# Fitting a nanobody to a bacterial DUF3768 protein

The surface this nanobody covers, on a bacterial DUF3768 domain-containing protein, combines beta strands, neighboring loops and a short helical stretch near the chain's end. Aromatic side chains sit among acidic ones, offering both nonpolar packing and polar partners.

Target sequence: MPEVNASKIAALNDQARRTFTGCRTVITLGVQALDDLSGLLDKVRRFDAFTPDNDPYGEHDFGSFIHGGQTIFWKFDYYDLDITMHSPDPSDLTVTARVLTIMLADEY

Starting nanobody (VHH): QLQLVESGGGLVQAGGSLRLSCTASGSGYDMGWFRQGPGKEREFVALIRSGSGSKYYADSVKGRFTISRDNAKNTLYLQMNSLKSEDTAVYYCAATEPSGGSSYVWGKGTRVTVSS

This is the structural model for those sequences.
Amino acid sequence: MPEVNASKIAALNDQARRTFTGCRTVITLGVQALDDLSGLLDKVRRFDAFTPDNDPYGEHDFGSFIHGGQTIFWKFDYYDLDITMHSPDPSDLTVTARVLTIMLADEY
Amino acid sequence: QLQLVESGGGLVQAGGSLRLSCTASGSGYDMGWFRQGPGKEREFVALIRSGSGSKYYADSVKGRFTISRDNAKNTLYLQMNSLKSEDTAVYYCAATEPSGGSSYVWGKGTRVTVSS
Repeated sequence: MPEVNASKIAALNDQARRTFTGCRTVITLGVQALDDLSGLLDKVRRFDAFTPDNDPYGEHDFGSFIHGGQTIFWKFDYYDLDITMHSPDPSDLTVTARVLTIMLADEY
Repeated sequence: QLQLVESGGGLVQAGGSLRLSCTASGSGYDMGWFRQGPGKEREFVALIRSGSGSKYYADSVKGRFTISRDNAKNTLYLQMNSLKSEDTAVYYCAATEPSGGSSYVWGKGTRVTVSS
């Protein structure tokens, strides 16, 4: 069922985002230049403001918040293990390389 | 090459409303709005992603602005309600490849002035 698969993907994304483990975390140069990077990263880990408008598939794969007057985006991308194409199944960790990117809105 | 044409800017009183449009020469892009106020850096306003239609807003406009799109017309909209003087800016339509990661293509902008 699509809703069951999306719920599993959301749980994997939430776990990876809350811990910065089970994924490769990429922090852009624009974000690294901001003040209080540790506070920014805490906002990423604690993010829970999903709505039907910003998360219509229920995957918890993208979010935004403000930090120091800047809009910050974070997103997951799902690759195959060789990082050459999309993962064949984002709910299966044995075939998926998960990347979390944290960026300024104008870096998206 | 992708082209973006904004329209709908103008002079409006504080508390008023205005709707901006941006017509794209192509489809399948993530699209959004940025703005640049007098003496300020360009700042993010809103984004709508292709496919899912998921929407994201700067905190300063949440609850007042609504981004939407008409895929049949390749037209992006920004409905701006409860306008404030700090919303005065040149508003730019922007588009990028799905899931981001490319440079935005920018429109030429449309000016919004919010008075008194």

Numbering runs sequentially along each chain, without an antibody scheme. All structures are computed, and each edit's effect is inferred from how a model scores the interface, not measured. Every trial edits the current lead, the best binder so far.

## 1. Positions 49 and 104

Problem: Binder R49 forms a salt bridge with target D61, rests against F62 and hydrogen-bonds to Y108. Binder Y104 bonds to the backbone of target A105 and touches D106. What follows from R to G at position 49 with Y to L at position 104?

Solution: The modelled interaction gets much weaker, and the start remains the current lead. No reliable pose emerges, and this trial cannot separate the two edits.

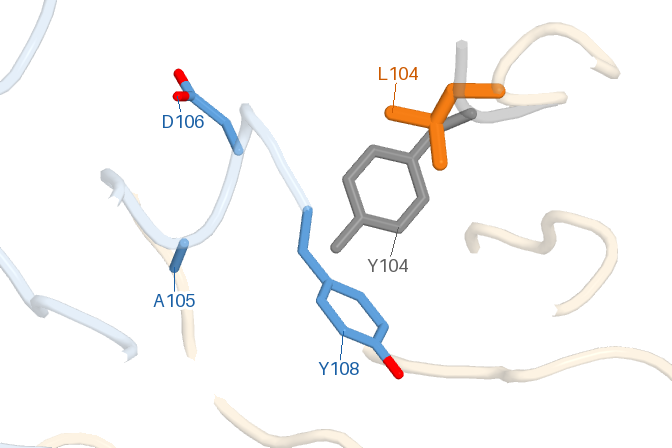
Y to L at position 104, overlaid on the earlier pose, with the old side chain gray, the new one orange and target A105, D106 and Y108 blue. Each close-up shows one of several predicted models, with close polar atoms joined by dashes; the discussion ignores those that don't recur across predictions.

## 2. Position 103

Problem: Binder S103 has no consistent contact with the target. Does S to G at position 103 matter?

Solution: The edit is expected to help, and it joins the current lead. G103 only grazes target Y108, so contacts explain little. Glycine's flexibility may let the loop settle more comfortably.

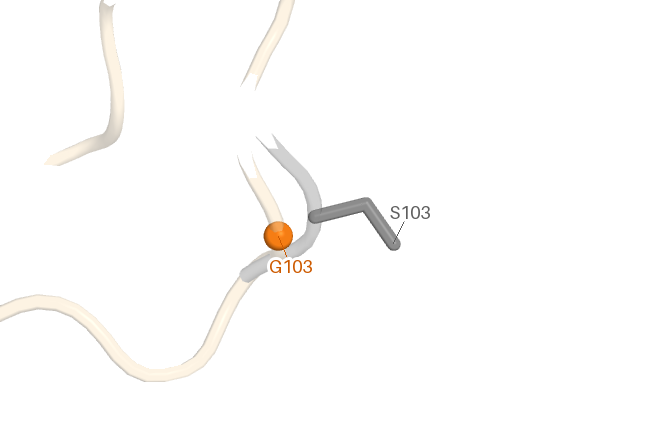
S to G at position 103, with no target residue near enough to draw.

## 3. Position 49

Problem: Binder R49 still meets target D61, F62 and Y108. What does R to G at position 49 do alone?

Solution: It is predicted to weaken binding sharply and is dropped. The model cannot place the binder with confidence. Glycine offers neither charge nor a side chain for packing, which probably removes an anchor.

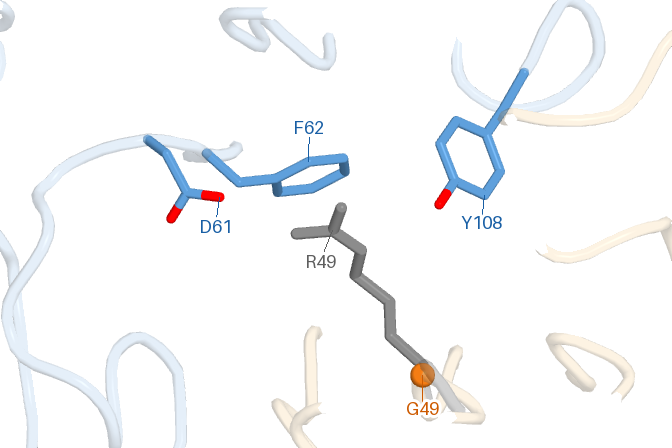
R to G at position 49, overlaid on the earlier pose beside target D61, F62 and Y108.

## 4. Positions 49 and 51

Problem: Binder R49 pairs with target D61 beside F62 and Y108, while binder G51 brushes target Y57. How do R to Y at position 49 and G to D at position 51 fare?

Solution: The pair is far inferior by the score and is set aside. Its pose is uncertain. Tyrosine cannot replace a positive charge, and aspartate may be unwelcome near an acidic surface, but neither effect is isolated.

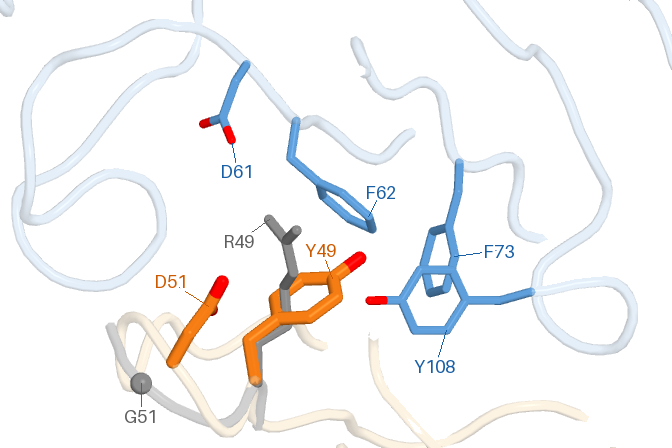
R to Y at position 49 and G to D at position 51, overlaid on the earlier pose with target D61, F62, F73 and Y108.

## 5. Position 30

Problem: Binder D30 lies against target Y108 and hydrogen-bonds to it. What happens with D to Y at position 30?

Solution: Predicted binding falls steeply, so D30 stays. Y30 still touches target Y108 but lacks the hydrogen bond. Binder L47 and R49 also lose their contacts with that ring, although binder P98 gains a backbone bond to the residue. The larger side chain seems to disturb the arrangement around it.

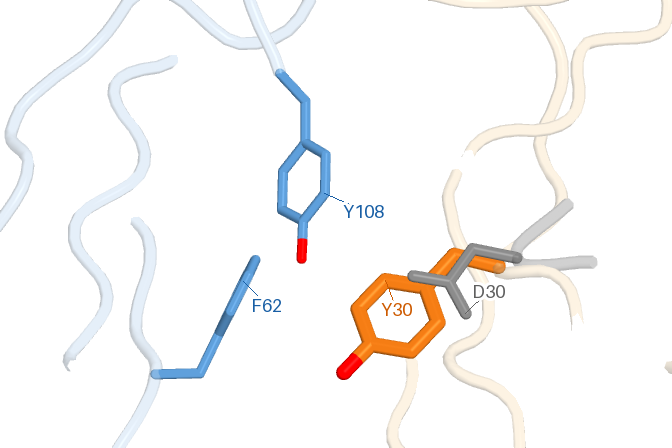
D to Y at position 30, near target F62 and Y108.

## 6. Position 30

Problem: Binder D30 gives target Y108 both packing and a hydrogen bond. How does the nonpolar edit D to L at position 30 compare?

Solution: It is expected to hurt considerably and is not kept. Leucine preserves only the packing. Elsewhere, binder F34 reaches target A105 and binder D59 leaves target I66. The missing hydrogen bond, shared with the tyrosine variant, is the likeliest cause.

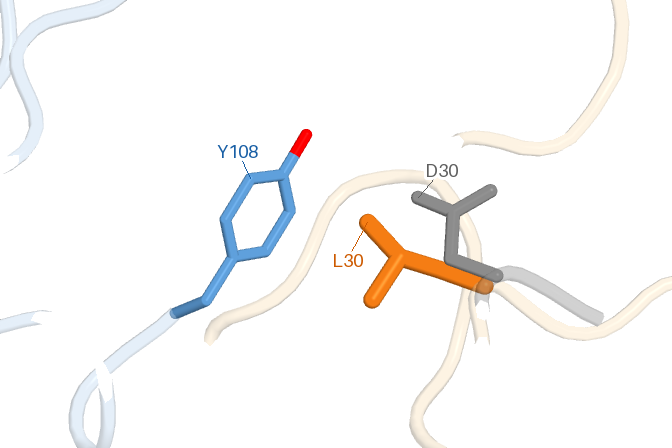
D to L at position 30, beside target Y108.

## 7. Positions 53 and 99

Problem: Binder G53 skims target D53, and binder S99 has a backbone hydrogen bond to target K75. What comes of G to A at position 53 with S to D at position 99?

Solution: The modelled interaction gets stronger, and both edits enter the current lead. A53 still skims target D53, while D99 only brushes target K75 and Y108. Binder R49 loses its salt bridge to target D61. These contacts do not explain the gain, and neither edit can take sole credit.

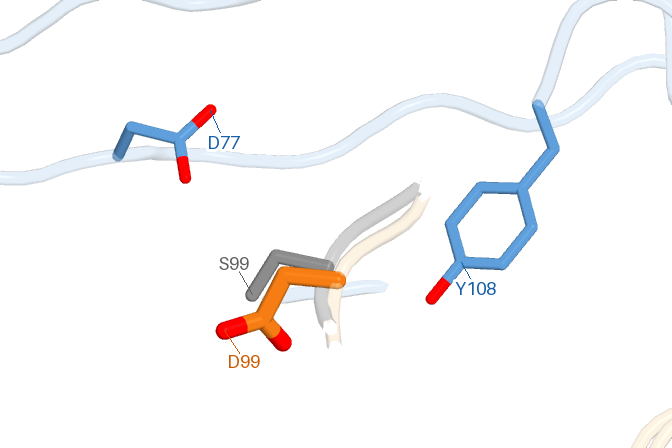
S to D at position 99, with target D77 and Y108.

## 8. Positions 49 and 52

Problem: Binder R49 now simply rests on target F62, and binder S52 on target Y57. What about R to G at position 49 with S to G at position 52?

Solution: This variant is far inferior by the score and is discarded. It has no dependable pose. Losing arginine could be enough, as in trial 3, leaving the role of position 52 unresolved.

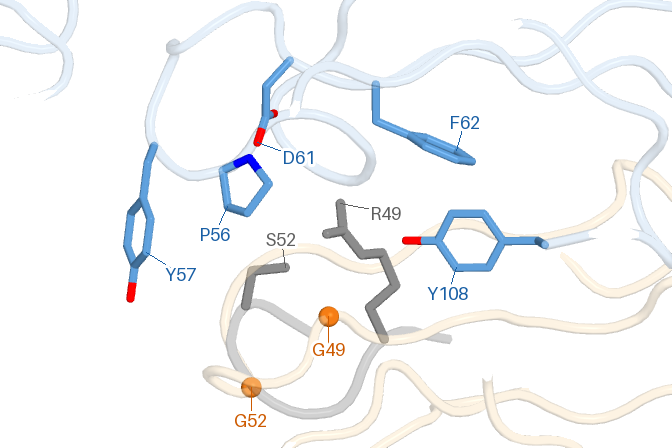
R to G at position 49 and S to G at position 52, with target P56, Y57, D61, F62 and Y108.

## 9. Position 49

Problem: Binder R49 lays a long side chain against target F62. What does a small polar one do, in R to S at position 49?

Solution: The modelled interaction gets far weaker, and arginine stays. The binder's placement becomes unreliable. Serine can form hydrogen bonds, but it is probably too short to reach arginine's partners.

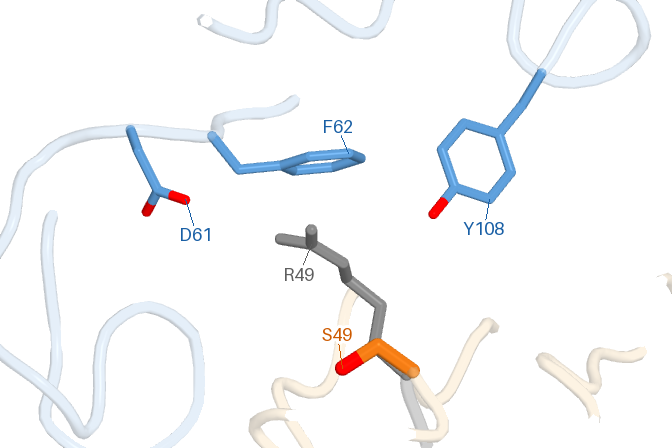
R to S at position 49, overlaid on the earlier pose near target D61, F62 and Y108.

## 10. Position 49

Problem: R to D at position 49 reverses the charge of the binder residue touching target F62. How does the model respond?

Solution: The edit is predicted to weaken binding greatly and is rejected. No trustworthy pose results. Aspartate likely gives up the packing, and it may also repel nearby target D61.

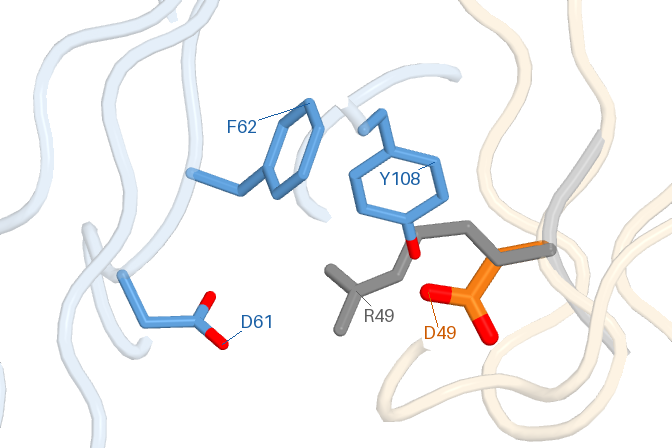
R to D at position 49, overlaid on the earlier pose with target D61, F62 and Y108.

## 11. Position 49

Problem: In the current lead, binder R49 contacts target F62 without a salt bridge. What does R to G at position 49 do alone in this setting?

Solution: It is again expected to hurt badly, so the current lead stands. The model settles on no clear pose. Arginine's value apparently goes beyond one salt bridge, perhaps to its length and its overall attraction to an acidic patch.

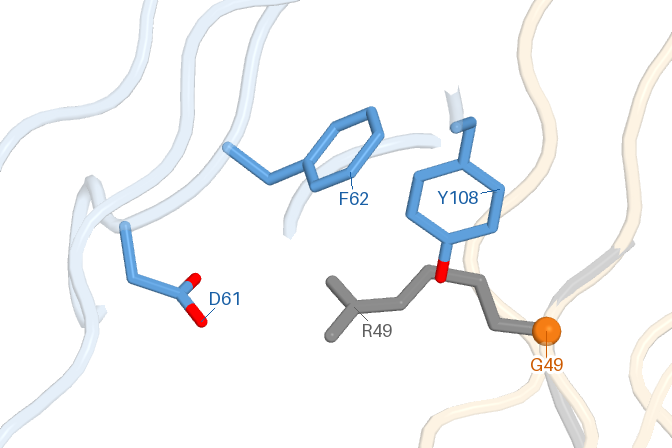
R to G at position 49, overlaid on the earlier pose alongside target D61, F62 and Y108.

## 12. Position 96

Problem: Binder T96 sits against target Y108. What is the effect of a longer, more flexible side chain, with T to M at position 96?

Solution: By the score, methionine is far inferior, and threonine remains. M96 still touches target Y108. Binder F34 and L47 add contacts with target A105 and F62, and binder R49 regains its salt bridge. The contacts do not account for the loss, though the space may suit a compact residue.

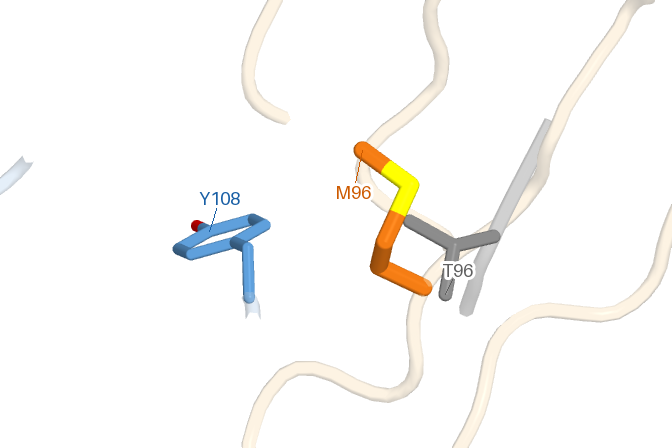
T to M at position 96, next to target Y108.

## 13. Positions 52 and 104

Problem: Binder S52 touches target Y57. Binder Y104 bonds to the backbone of target A105 and lies against D106 and Y108. How do S to I at position 52 and Y to R at position 104 fare?

Solution: Together they are predicted to weaken binding substantially, and neither is kept. I52 touches target P56 and Y57. R104 hydrogen-bonds to the backbone of target A105 and Y108 and still leans on Y108, but leaves D106. Binder R49's salt bridge returns. Losing the aromatic ring may matter, although isoleucine could equally be responsible.

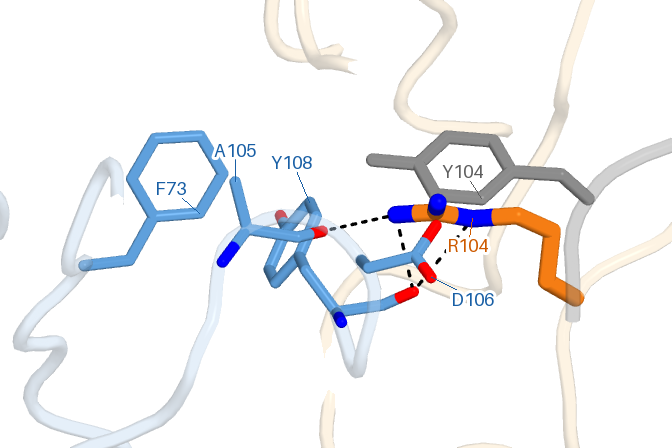
Y to R at position 104, with target F73, A105, D106 and Y108.

## 14. Position 55

Problem: Binder K55 and target D53 share a hydrogen bond between their backbones. What does K to V at position 55 change?

Solution: The modelled interaction is essentially unchanged, and the current lead keeps lysine. V55 retains the bond and adds packing against target D53. A main-chain bond needs no particular side chain, which may explain the tolerance.

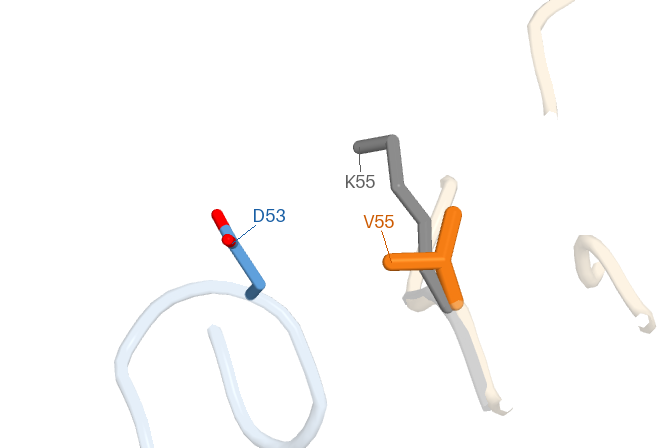
K to V at position 55, beside target D53.

## 15. Position 30

Problem: D to I at position 30 puts a branched hydrocarbon where binder D30 touches and hydrogen-bonds to target Y108. How does it compare?

Solution: Isoleucine is inferior by the score and is left out. It keeps the packing but loses the bond, while binder F34 meets target A105 and binder R49 pairs with target D61. The drop is less severe than with tyrosine or leucine, but again suggests a need for a polar partner.

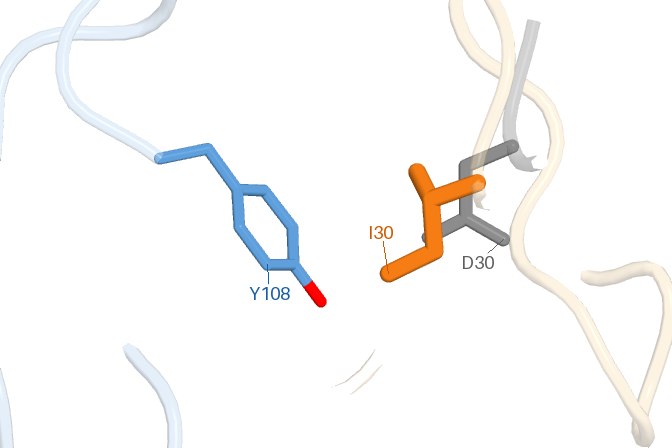
D to I at position 30, near target Y108.

## 16. Positions 55 and 56

Problem: Binder K55 bonds to target D53 through the backbone. Binder Y56 hydrogen-bonds to the backbone of target N54 and nestles against N54 and F62. What follows from K to S at position 55 with Y to D at position 56?

Solution: The modelled interaction gets much weaker, and both edits are dropped. The pose is too uncertain to read. Since position 55 tolerates valine, suspicion falls on swapping the ring for a negative charge beside an acidic loop, though serine is untested alone.

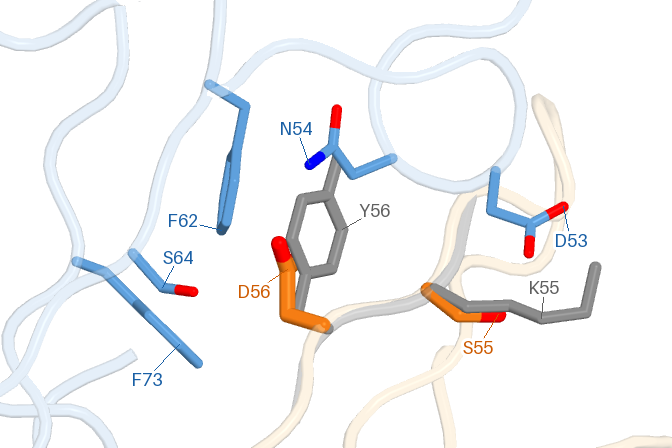
K to S at position 55 and Y to D at position 56, overlaid on the earlier pose with target D53, N54, F62, S64 and F73.

## 17. Position 101

Problem: Binder G101 shares a backbone-to-backbone hydrogen bond with target Y108. What happens with G to Y at position 101?

Solution: The edit is predicted to strengthen binding and joins the current lead. In place of that bond, binder Y101 lies against target V26, T28, T101, M103 and Y108. Binder F34 and L47 gain contacts with target A105 and F62, and binder R49 recovers its salt bridge. Those three gains also appear in trial 12, so the ring's cover of a largely nonpolar patch is the likelier explanation.

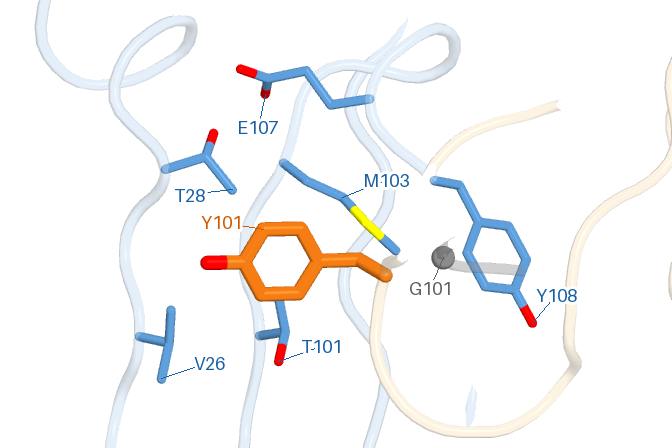
G to Y at position 101, with target V26, T28, T101, M103, E107 and Y108.

## The resulting design

The best design overall comes from trial 17 and is far superior to the start by the score. It carries G to A at position 53, S to D at position 99, G to Y at position 101 and S to G at position 103.

Final sequence: QLQLVESGGGLVQAGGSLRLSCTASGSGYDMGWFRQGPGKEREFVALIRSGSASKYYADSVKGRFTISRDNAKNTLYLQMNSLKSEDTAVYYCAATEPDGYSGYVWGKGTRVTVSS

Its interface is predicted with confidence. Binder D99 now hydrogen-bonds to target H86, and binder G103 makes a backbone bond with target Y108. Some like charges remain close: binder D99 to target D77, and binder R49 to target K75.

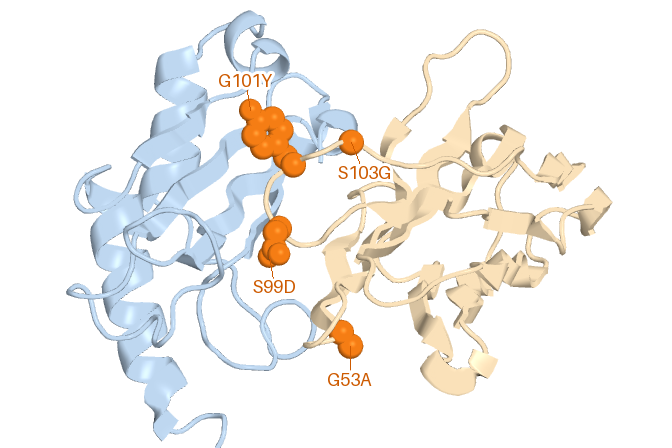
The whole final complex, with the target pale blue, the binder pale orange and the side chains that differ from the start as orange spheres.

## What this target wants from a binder

The predictions favor a binder that surrounds target Y108. That means a hydrogen-bonding aspartate at binder position 30, a compact threonine at 96, glycine at 103 and a tyrosine at 101 that also covers target V26 and M103.

They also favor a long, positive arginine at binder position 49, facing target D61 and F62. Every variant without it loses a reliable pose. Binder Y56 and Y104 combine ring packing with bonds to the target backbone and look worth keeping, although both are only edited in pairs. Binder F34, F44 and L47 supply further nonpolar packing but go untested, while position 55 accepts lysine or valine.

The predictions argue against shortening or reversing the charge at binder position 49, placing hydrophobic residues at 30 and putting methionine at 96. Extra contacts alone are a poor guide, since several variants gain them while predicted binding weakens.